Tuning a nanobody against an ArsR family regulator

The starting design is a 126-residue nanobody, modelled with its CDR1 and CDR3 loops resting against a mostly helical face of a bacterial ArsR family transcriptional regulator. Every structure and binding outcome here is a computational prediction, and nothing has been measured.

The target sequence: MIKTILGSEVLEKVLIYFSQREKGYGREIAAFYDINVNQIQKQLKKLEEGAVLVSFLEGRTRVYQFNPSYIFLPELKALVQKAFQFYPSDQVEKLQMNRRRPRQTGKP

The starting nanobody: QVQLQESGGGLVMTGGSLRLSCAVSGRTSIVAMVAWFRQAPGKEREFVSGMRWSSGTTYSADSVKDRFTISRDKTKNTVYLQMNSLKPEDTAVYYCAAALLSDTLFLGYTAFWIYWGQGTQVTVSS

Here is the predicted structure of the unmutated complex.
């Protein structure tokens, strides 16, 4: 719904993904939306260059999350939520599903 | 798409109790968090207590955590604020607010909460 302002449906989908999940990496997000991984990685790099996202290496994988120090983060999250309210219920449930399962204990 | 309506405010004496209700309607399945805020005259809205809708996990400001309890009835889509041991400094308009994502970094930041009720007045007299 905000893709017209953002100039990219892929960019909107990346922001929606992080609004519902703590962390993510390019191949995971690409598989979730069935979108070309290069398109996702392009948006992740753009968002990191703008300090909207930060990334860290976890093993060999570069993992992204919202930058908690991004000055407009609460306003960005508010905007993204307004777009998210129009998403179909099945997509909302899919975005939230993996966040509800407990992790097994004893592993980092 | 989500509407919030507060009720239960009124006049109460110091030491008394009130229970506020917030009826959540519309597309309630998308709501991730609900919270109570309050605004005294001349002050900014401040976070009082909040809850993750799915898990029921609660968060409260230090100033009220021993006196106020947030709870919910999922079958009625209603959130409650039980306020005990009320003090004159609790006098404020109390607002219900909702967000569509879970985040605990910005509980006190009003821009994070995208749906708001119209408010209910609570007045605590000496």
């Amino acid at each position: 719904m905000i893709k017209t302002i953002l100039g990219s449906e892929v960019l909107e989908k990346v922001l929606i993904y992080f609004s519902q999940r703590e962390k993510g990496y390019g191949r995971e997000i690409a598989a979730f939306y069935d979108i070309n991984v290069n398109q996702i990685q392009k948006q992740l790099k753009k968002l990191e260059e703008g300090a909207v996202l930060v990334s860290f290496l976890e093993g060999r994988t570069r993992v992204y999350q919202f930058n908690p120090s991004y000055i407009f983060l609460p306003e960005l999250k508010a905007l993204v939520q307004k777009a998210f309210q129009f998403y179909p219920s099945d997509q909302v449930e899919k975005l939230q599903m993996n966040r509800r399962r407990p992790r097994q204990t004893g592993k980092p | 798409q989500v509407q919030l309506q507060e009720s239960g405010g009124g006049l109460v004496m110091t030491g008394g109790s009130l229970r506020l209700s917030c009826a959540v309607s519309g597309r309630t399945s998308i709501v991730a968090m609900v919270a109570w805020f309050r605004q005294a005259p001349g002050k900014e809205r401040e976070f009082v207590s909040g809850m993750r809708w799915s898990s029921g996990t609660t968060y409260s400001a230090d100033s009220v955590k021993d006196r106020f309890t947030i709870s919910r009835d999922k079958t009625k889509n209603t959130v409650y604020l039980q306020m005990n041991s009320l003090k004159p400094e609790d006098t404020a308009v109390y607002y219900c607010a909702a967000a569509l994502l879970s985040d605990t970094l910005f509980l006190g930041y009003t821009a994070f909460w995208i749906y708001w009720g119209q408010g209910t007045q609570v007045t605590v007299s000496s």

Residues are numbered sequentially along each chain, with no antibody numbering scheme. In CDR3, the nanobody's L100, L101, F112 and I114 gather around the target's Q81, while D103 forms a salt bridge with target K77, and F106 and Y109 lie against target P74. In CDR1, R27 and I30 meet the target between F84 and V92.

Each mutant changes one nanobody residue in the reference, meaning the best design so far.

How does L100→Y fare against the starting design? It is predicted to fare far worse. Leucine at this CDR3 position packs against target Q81 and Q85, and its backbone hydrogen-bonds to Q20 and Q81. With tyrosine, no reliable bound arrangement emerges. A rigid ring tipped with a hydroxyl may be a poor fit for the space.

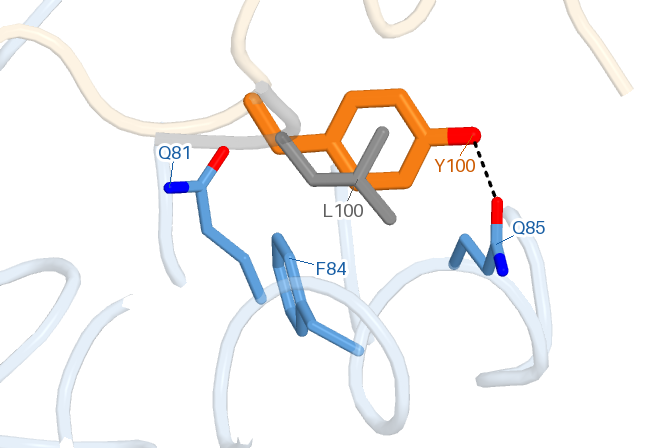
L100→Y beside target Q81, F84 and Q85, with the old side chain in gray, the new one in orange and target residues in blue. Each close-up shows one of several predicted models, with close polar atoms joined by dashes; some don't hold up in repeat predictions, and the text doesn't count them.

Does R27→S send binding up, down or nowhere? Sharply down, in the prediction. The CDR1 arginine hydrogen-bonds to the backbone of target Q85 and Y87, and the serine mutant cannot be placed on the target with confidence. Arginine offers several hydrogen-bond donors at the end of a long arm, and serine is probably too short to substitute.

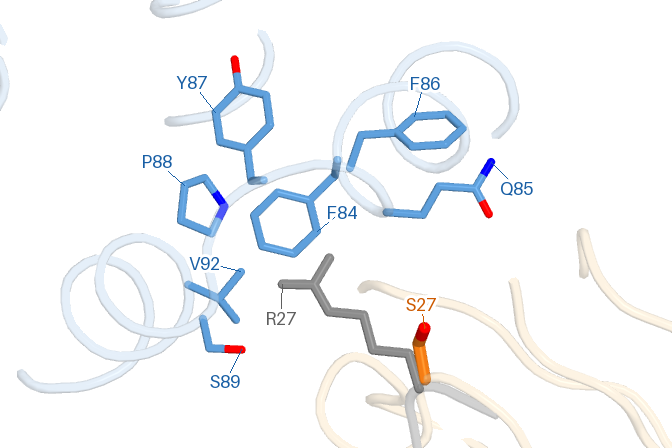
R27→S laid onto the earlier design's pose, near target Q85, Y87 and S89.

Does S29→N improve binding? No, it is predicted to be roughly neutral. The CDR1 serine has no consistent contact with the target. The asparagine mutant adds a hydrogen bond from its backbone to target Q96, but that alone seems to be worth little.

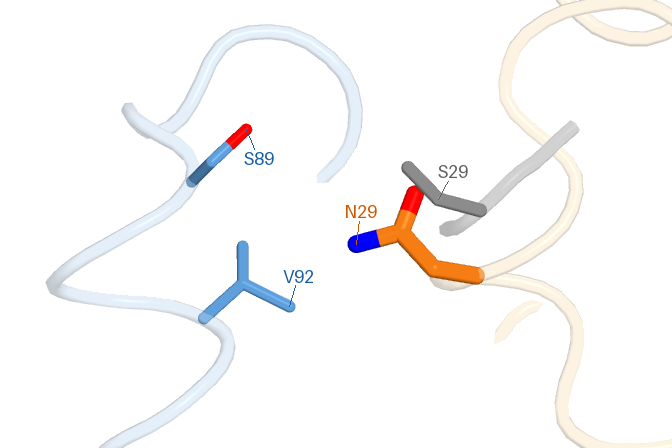
S29→N near target S89 and V92.

What is the verdict on F112→M? Strongly beneficial, as modelled. Phenylalanine in this CDR3 position contributes only a backbone hydrogen bond to target Q81. Methionine keeps it and also packs against target P74 and K77, plausibly because a flexible chain can settle where a ring cannot. Elsewhere, the nanobody's L101 gains a backbone hydrogen bond to Q81, while I114 loses its packing on target A78 and K82. This mutant becomes the reference.

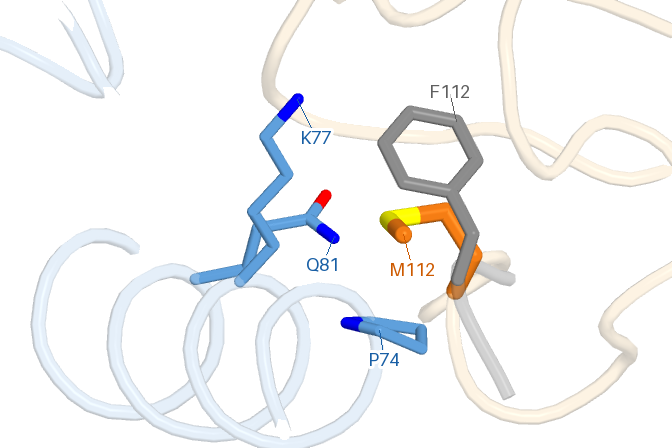
F112→M with target P74, K77 and Q81.

Is L100→S a gain, a loss or neutral? A large predicted loss. In the new reference, leucine packs against target Q81, F84 and Q85. Serine keeps the backbone hydrogen bonds and adds another bond to Q81, but packs only on F84. The nanobody's I114 and Y115 pick up packing on Q85 as I30 loses it, and L101 drops its bond to Q81. A small polar group appears to be a poor trade for leucine's nonpolar surface.

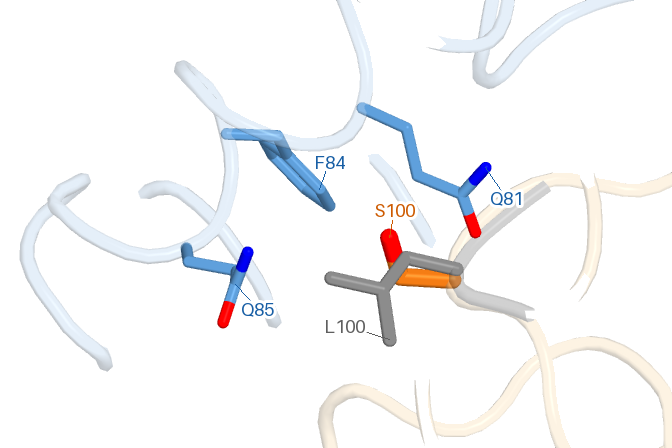
L100→S with target Q81, F84 and Q85.

How does L101→F compare with the reference? It is expected to fare worse. This CDR3 leucine lies against target S19, K77 and Q81. Phenylalanine keeps S19 and Q81, reaches Q20, V80 and F84, and gives up K77. Touching more residues does not help here, perhaps because the ring fits awkwardly or because the K77 contact matters more.

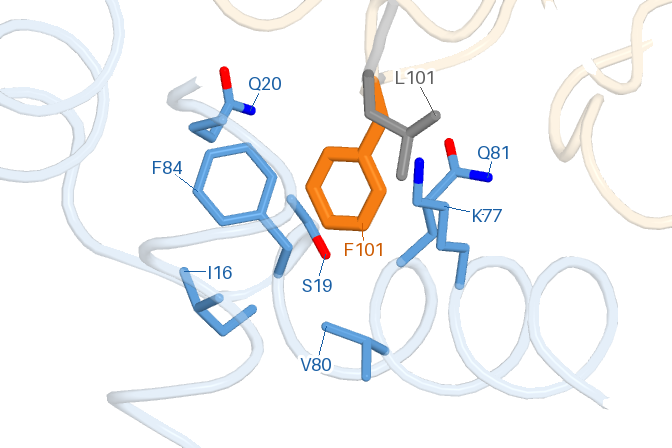
L101→F among target S19, Q20, K77, V80, Q81 and F84.

Which way does L105→G move binding? The prediction is far down. In the reference, this CDR3 leucine packs on target P68. Glycine loses that contact, and new packing between the nanobody's M112 and target A78 does not make up for it. Glycine also frees the backbone, so a looser loop may add to the cost.

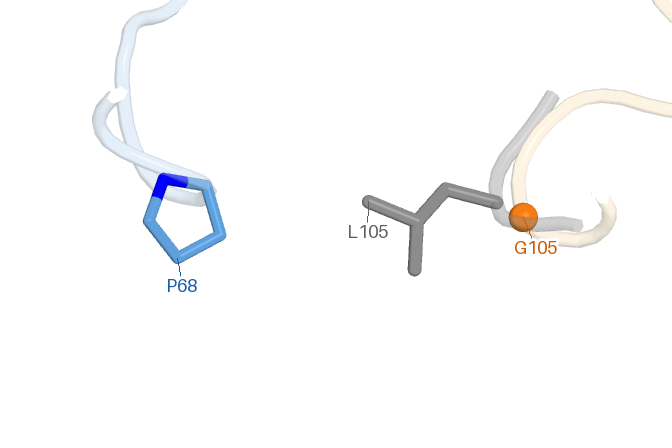
L105→G next to target P68.

Does F106→G help? No, it makes predicted binding much worse. The phenylalanine, also in CDR3, covers target L73 and P74, a nonpolar patch well suited to an aromatic ring. Without it, the model finds no convincing way to dock the nanobody. Lost packing and added flexibility could both contribute.

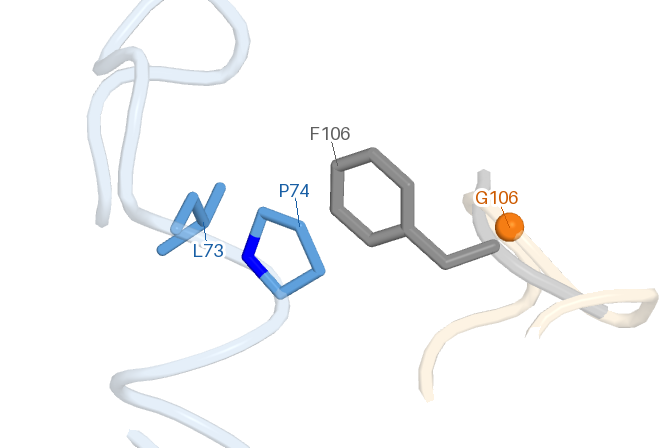
F106→G laid onto the earlier design's pose, beside target L73 and P74.

And the verdict on S29→L? Beneficial, by prediction. Serine only grazes target V92 and Q96, whereas leucine packs against S89, V92 and E93 and makes a backbone hydrogen bond to Q96. Asparagine made that same bond without a benefit, so the nonpolar packing is the likelier source of the gain. L29 joins M112 in the reference.

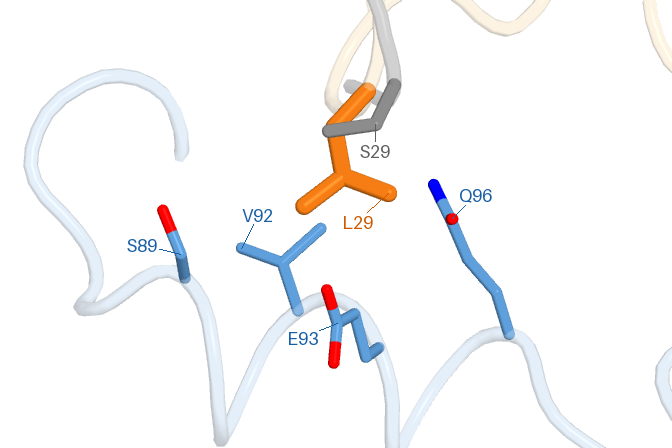
S29→L with target S89, V92, E93 and Q96.

Does I30→L count as a gain, a loss or neither? It is computed to be neutral. Both side chains pack against target F84, Q85 and V92, though the neighboring L29 loses its contact with target S89. This CDR1 site seems to accept either shape, and I30 stays.

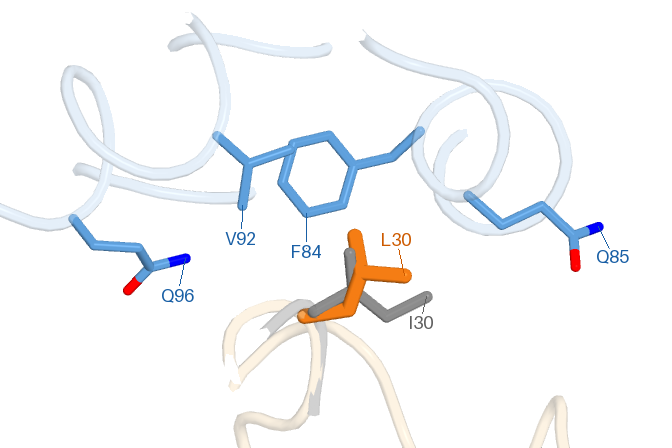
I30→L with target F84, Q85, V92 and Q96.

How does I114→L fare? About equally, in the model. The CDR3 isoleucine packs on target Q81, and leucine does the same while also reaching K82. With size and nonpolar character unchanged, the extra contact makes no clear difference, and I114 is kept.

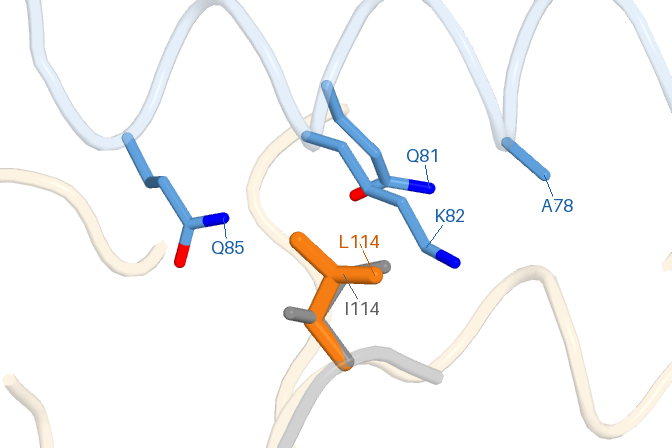
I114→L near target A78, Q81, K82 and Q85.

Is binding up, down or flat with L101→M? Up, according to the prediction. Methionine retains leucine's packing on target S19, K77 and Q81 and shows the backbone hydrogen bond to Q81, which the current reference lacks. The nanobody's F106 gains packing on K77, while M112 loses P74. Unlike phenylalanine, a slender, flexible chain may fill this spot without giving up K77. M101 is carried forward alongside L29 and M112.

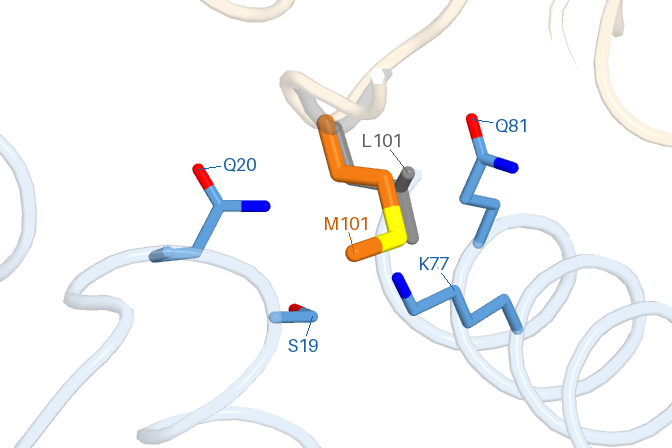
L101→M with target S19, Q20, K77 and Q81.

Does L100→I improve binding? No, it is predicted to be far worse. Isoleucine keeps leucine's backbone bonds to target Q20 and Q81 and its packing on Q81, F84 and Q85, so the local contacts do not explain the drop. Farther off, the nanobody's M112 gains target A78, but L29 loses its packing on S89, V92 and E93. Branching closer to the backbone may shift how the nanobody sits, at CDR1's expense.

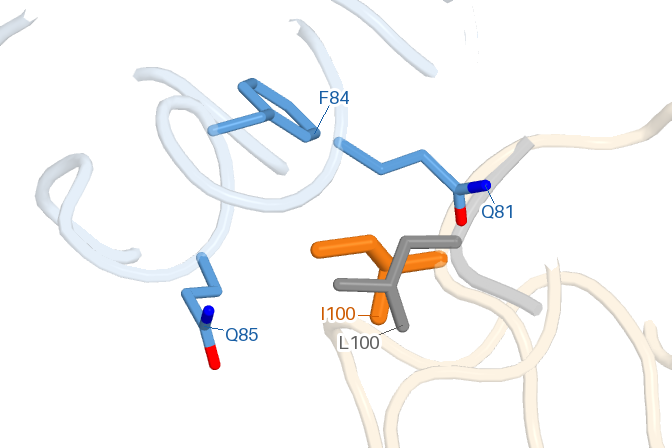
L100→I with target Q81, F84 and Q85.

Where does the verdict fall on L100→F? Detrimental, as computed. Phenylalanine preserves the backbone bonds and the packing on target Q81 and Q85, but loses F84. As with tyrosine, a flat ring seems a poor stand-in for leucine, although this time the penalty is smaller.

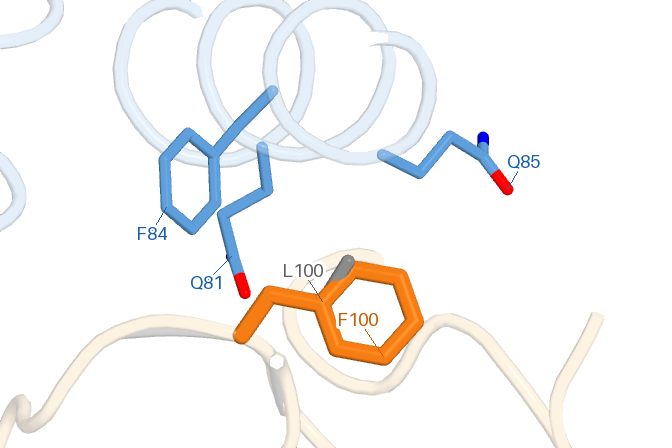
L100→F with target Q81, F84 and Q85.

Gain, loss or neutral for I114→S? A predicted loss. Isoleucine's packing on target Q81 dwindles to a glancing contact with serine, and the nanobody's F106 loses target K77. Since leucine was tolerated, this position probably needs some nonpolar bulk more than one exact shape.

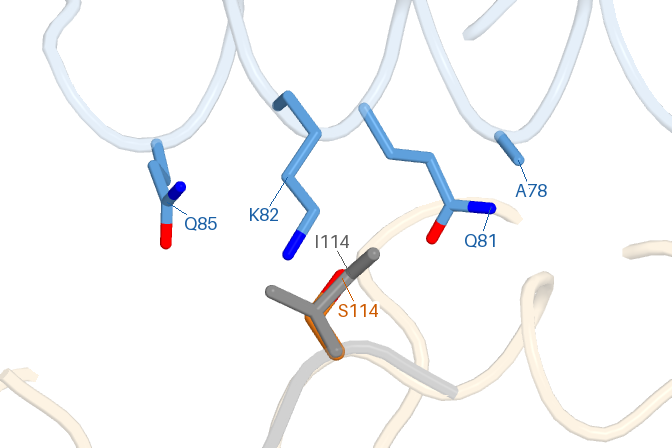
I114→S near target A78, Q81, K82 and Q85.

How does L100→A stand against the reference? It is modelled as worse. The backbone bonds to target Q20 and Q81 survive, but all of leucine's packing disappears, with the nanobody's I114 picking up Q85. The penalty is milder than serine's was against an earlier reference, hinting that polarity carries a cost beyond small size.

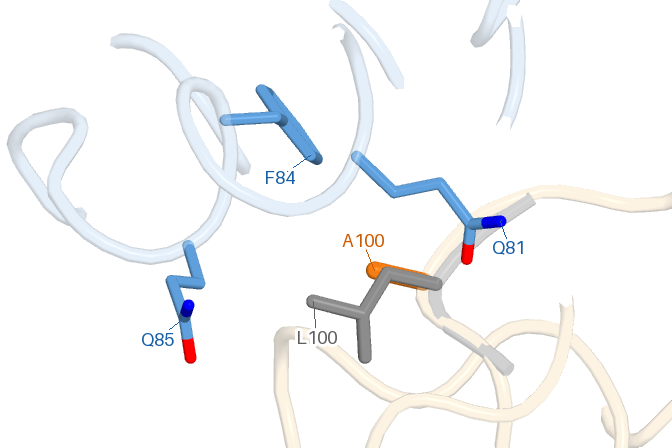
L100→A with target Q81, F84 and Q85.

Up, down or flat for A111→S? Predicted binding is flat. Alanine and serine at this CDR3 position both just brush target A78. The nanobody's M112 regains target P74 while F106 loses K77, with no clear net effect, so A111 stays.

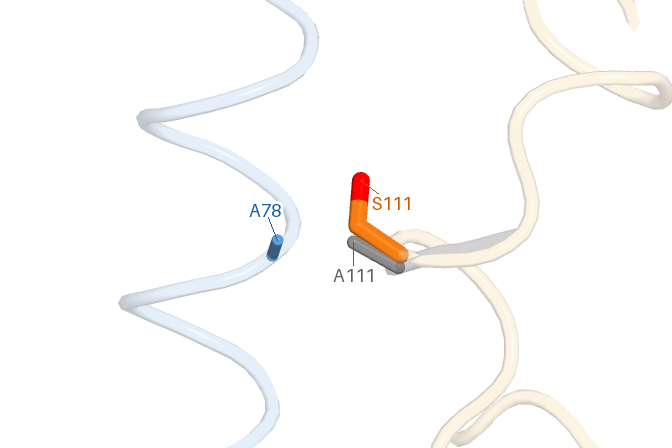
A111→S near target A78.

Does A111→N strengthen binding? No, it is expected to be roughly neutral. Asparagine is larger and more polar than alanine, yet it too only skims target A78. Position 111 appears to lie at the edge of the interface, where these swaps matter little.

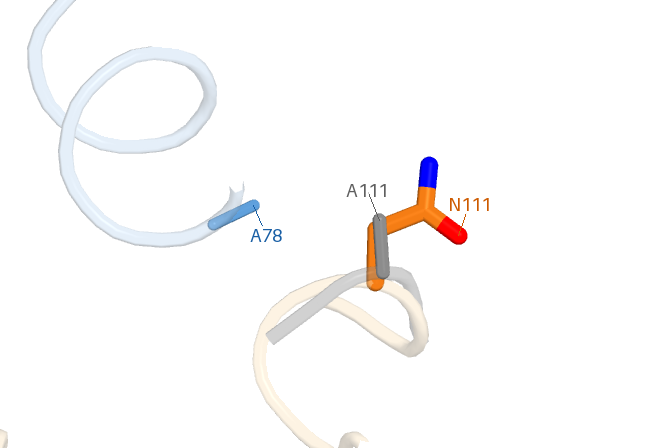
A111→N near target A78.

The best design overall carries S29→L, L101→M and F112→M. It is predicted to bind far better than the starting nanobody, with a confidently modelled interface.

Its sequence: QVQLQESGGGLVMTGGSLRLSCAVSGRTLIVAMVAWFRQAPGKEREFVSGMRWSSGTTYSADSVKDRFTISRDKTKNTVYLQMNSLKPEDTAVYYCAAALMSDTLFLGYTAMWIYWGQGTQVTVSS

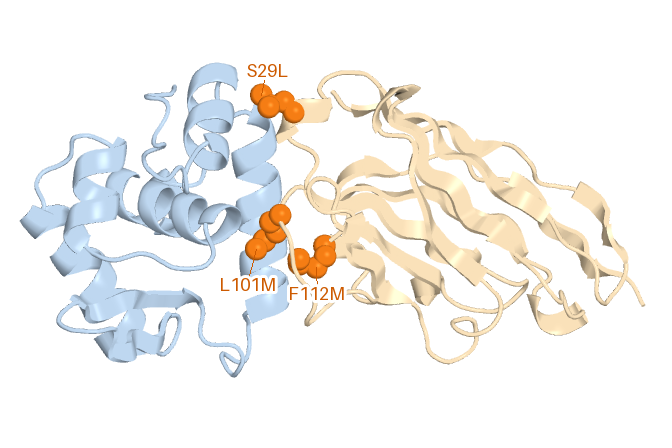
The whole final complex, with the target in pale blue, the nanobody in pale orange and the side chains that differ from the start as orange spheres.

The predictions favor a binder that surrounds the target's Q81 with backbone hydrogen bonds and well-fitted nonpolar side chains. Nanobody position 100, against target Q81, F84 and Q85, prefers leucine to every alternative tried, even isoleucine. Positions 101 and 112 favor flexible methionines that reach target K77, and 114 takes isoleucine or leucine. L105 and F106 are best kept to cover target P68, L73 and P74. The salt bridge from D103 to target K77 is present in the final model but was never tested.

In CDR1, the predictions favor arginine at 27 for the backbone of target Q85 and Y87, leucine at 29 against target S89, V92 and E93, and isoleucine or leucine at 30. They argue against aromatic rings at 100, 101 and 112, and against cutting 27, 100, 105, 106 or 114 down to a small residue. Position 111 accepts alanine, serine or asparagine with little predicted effect.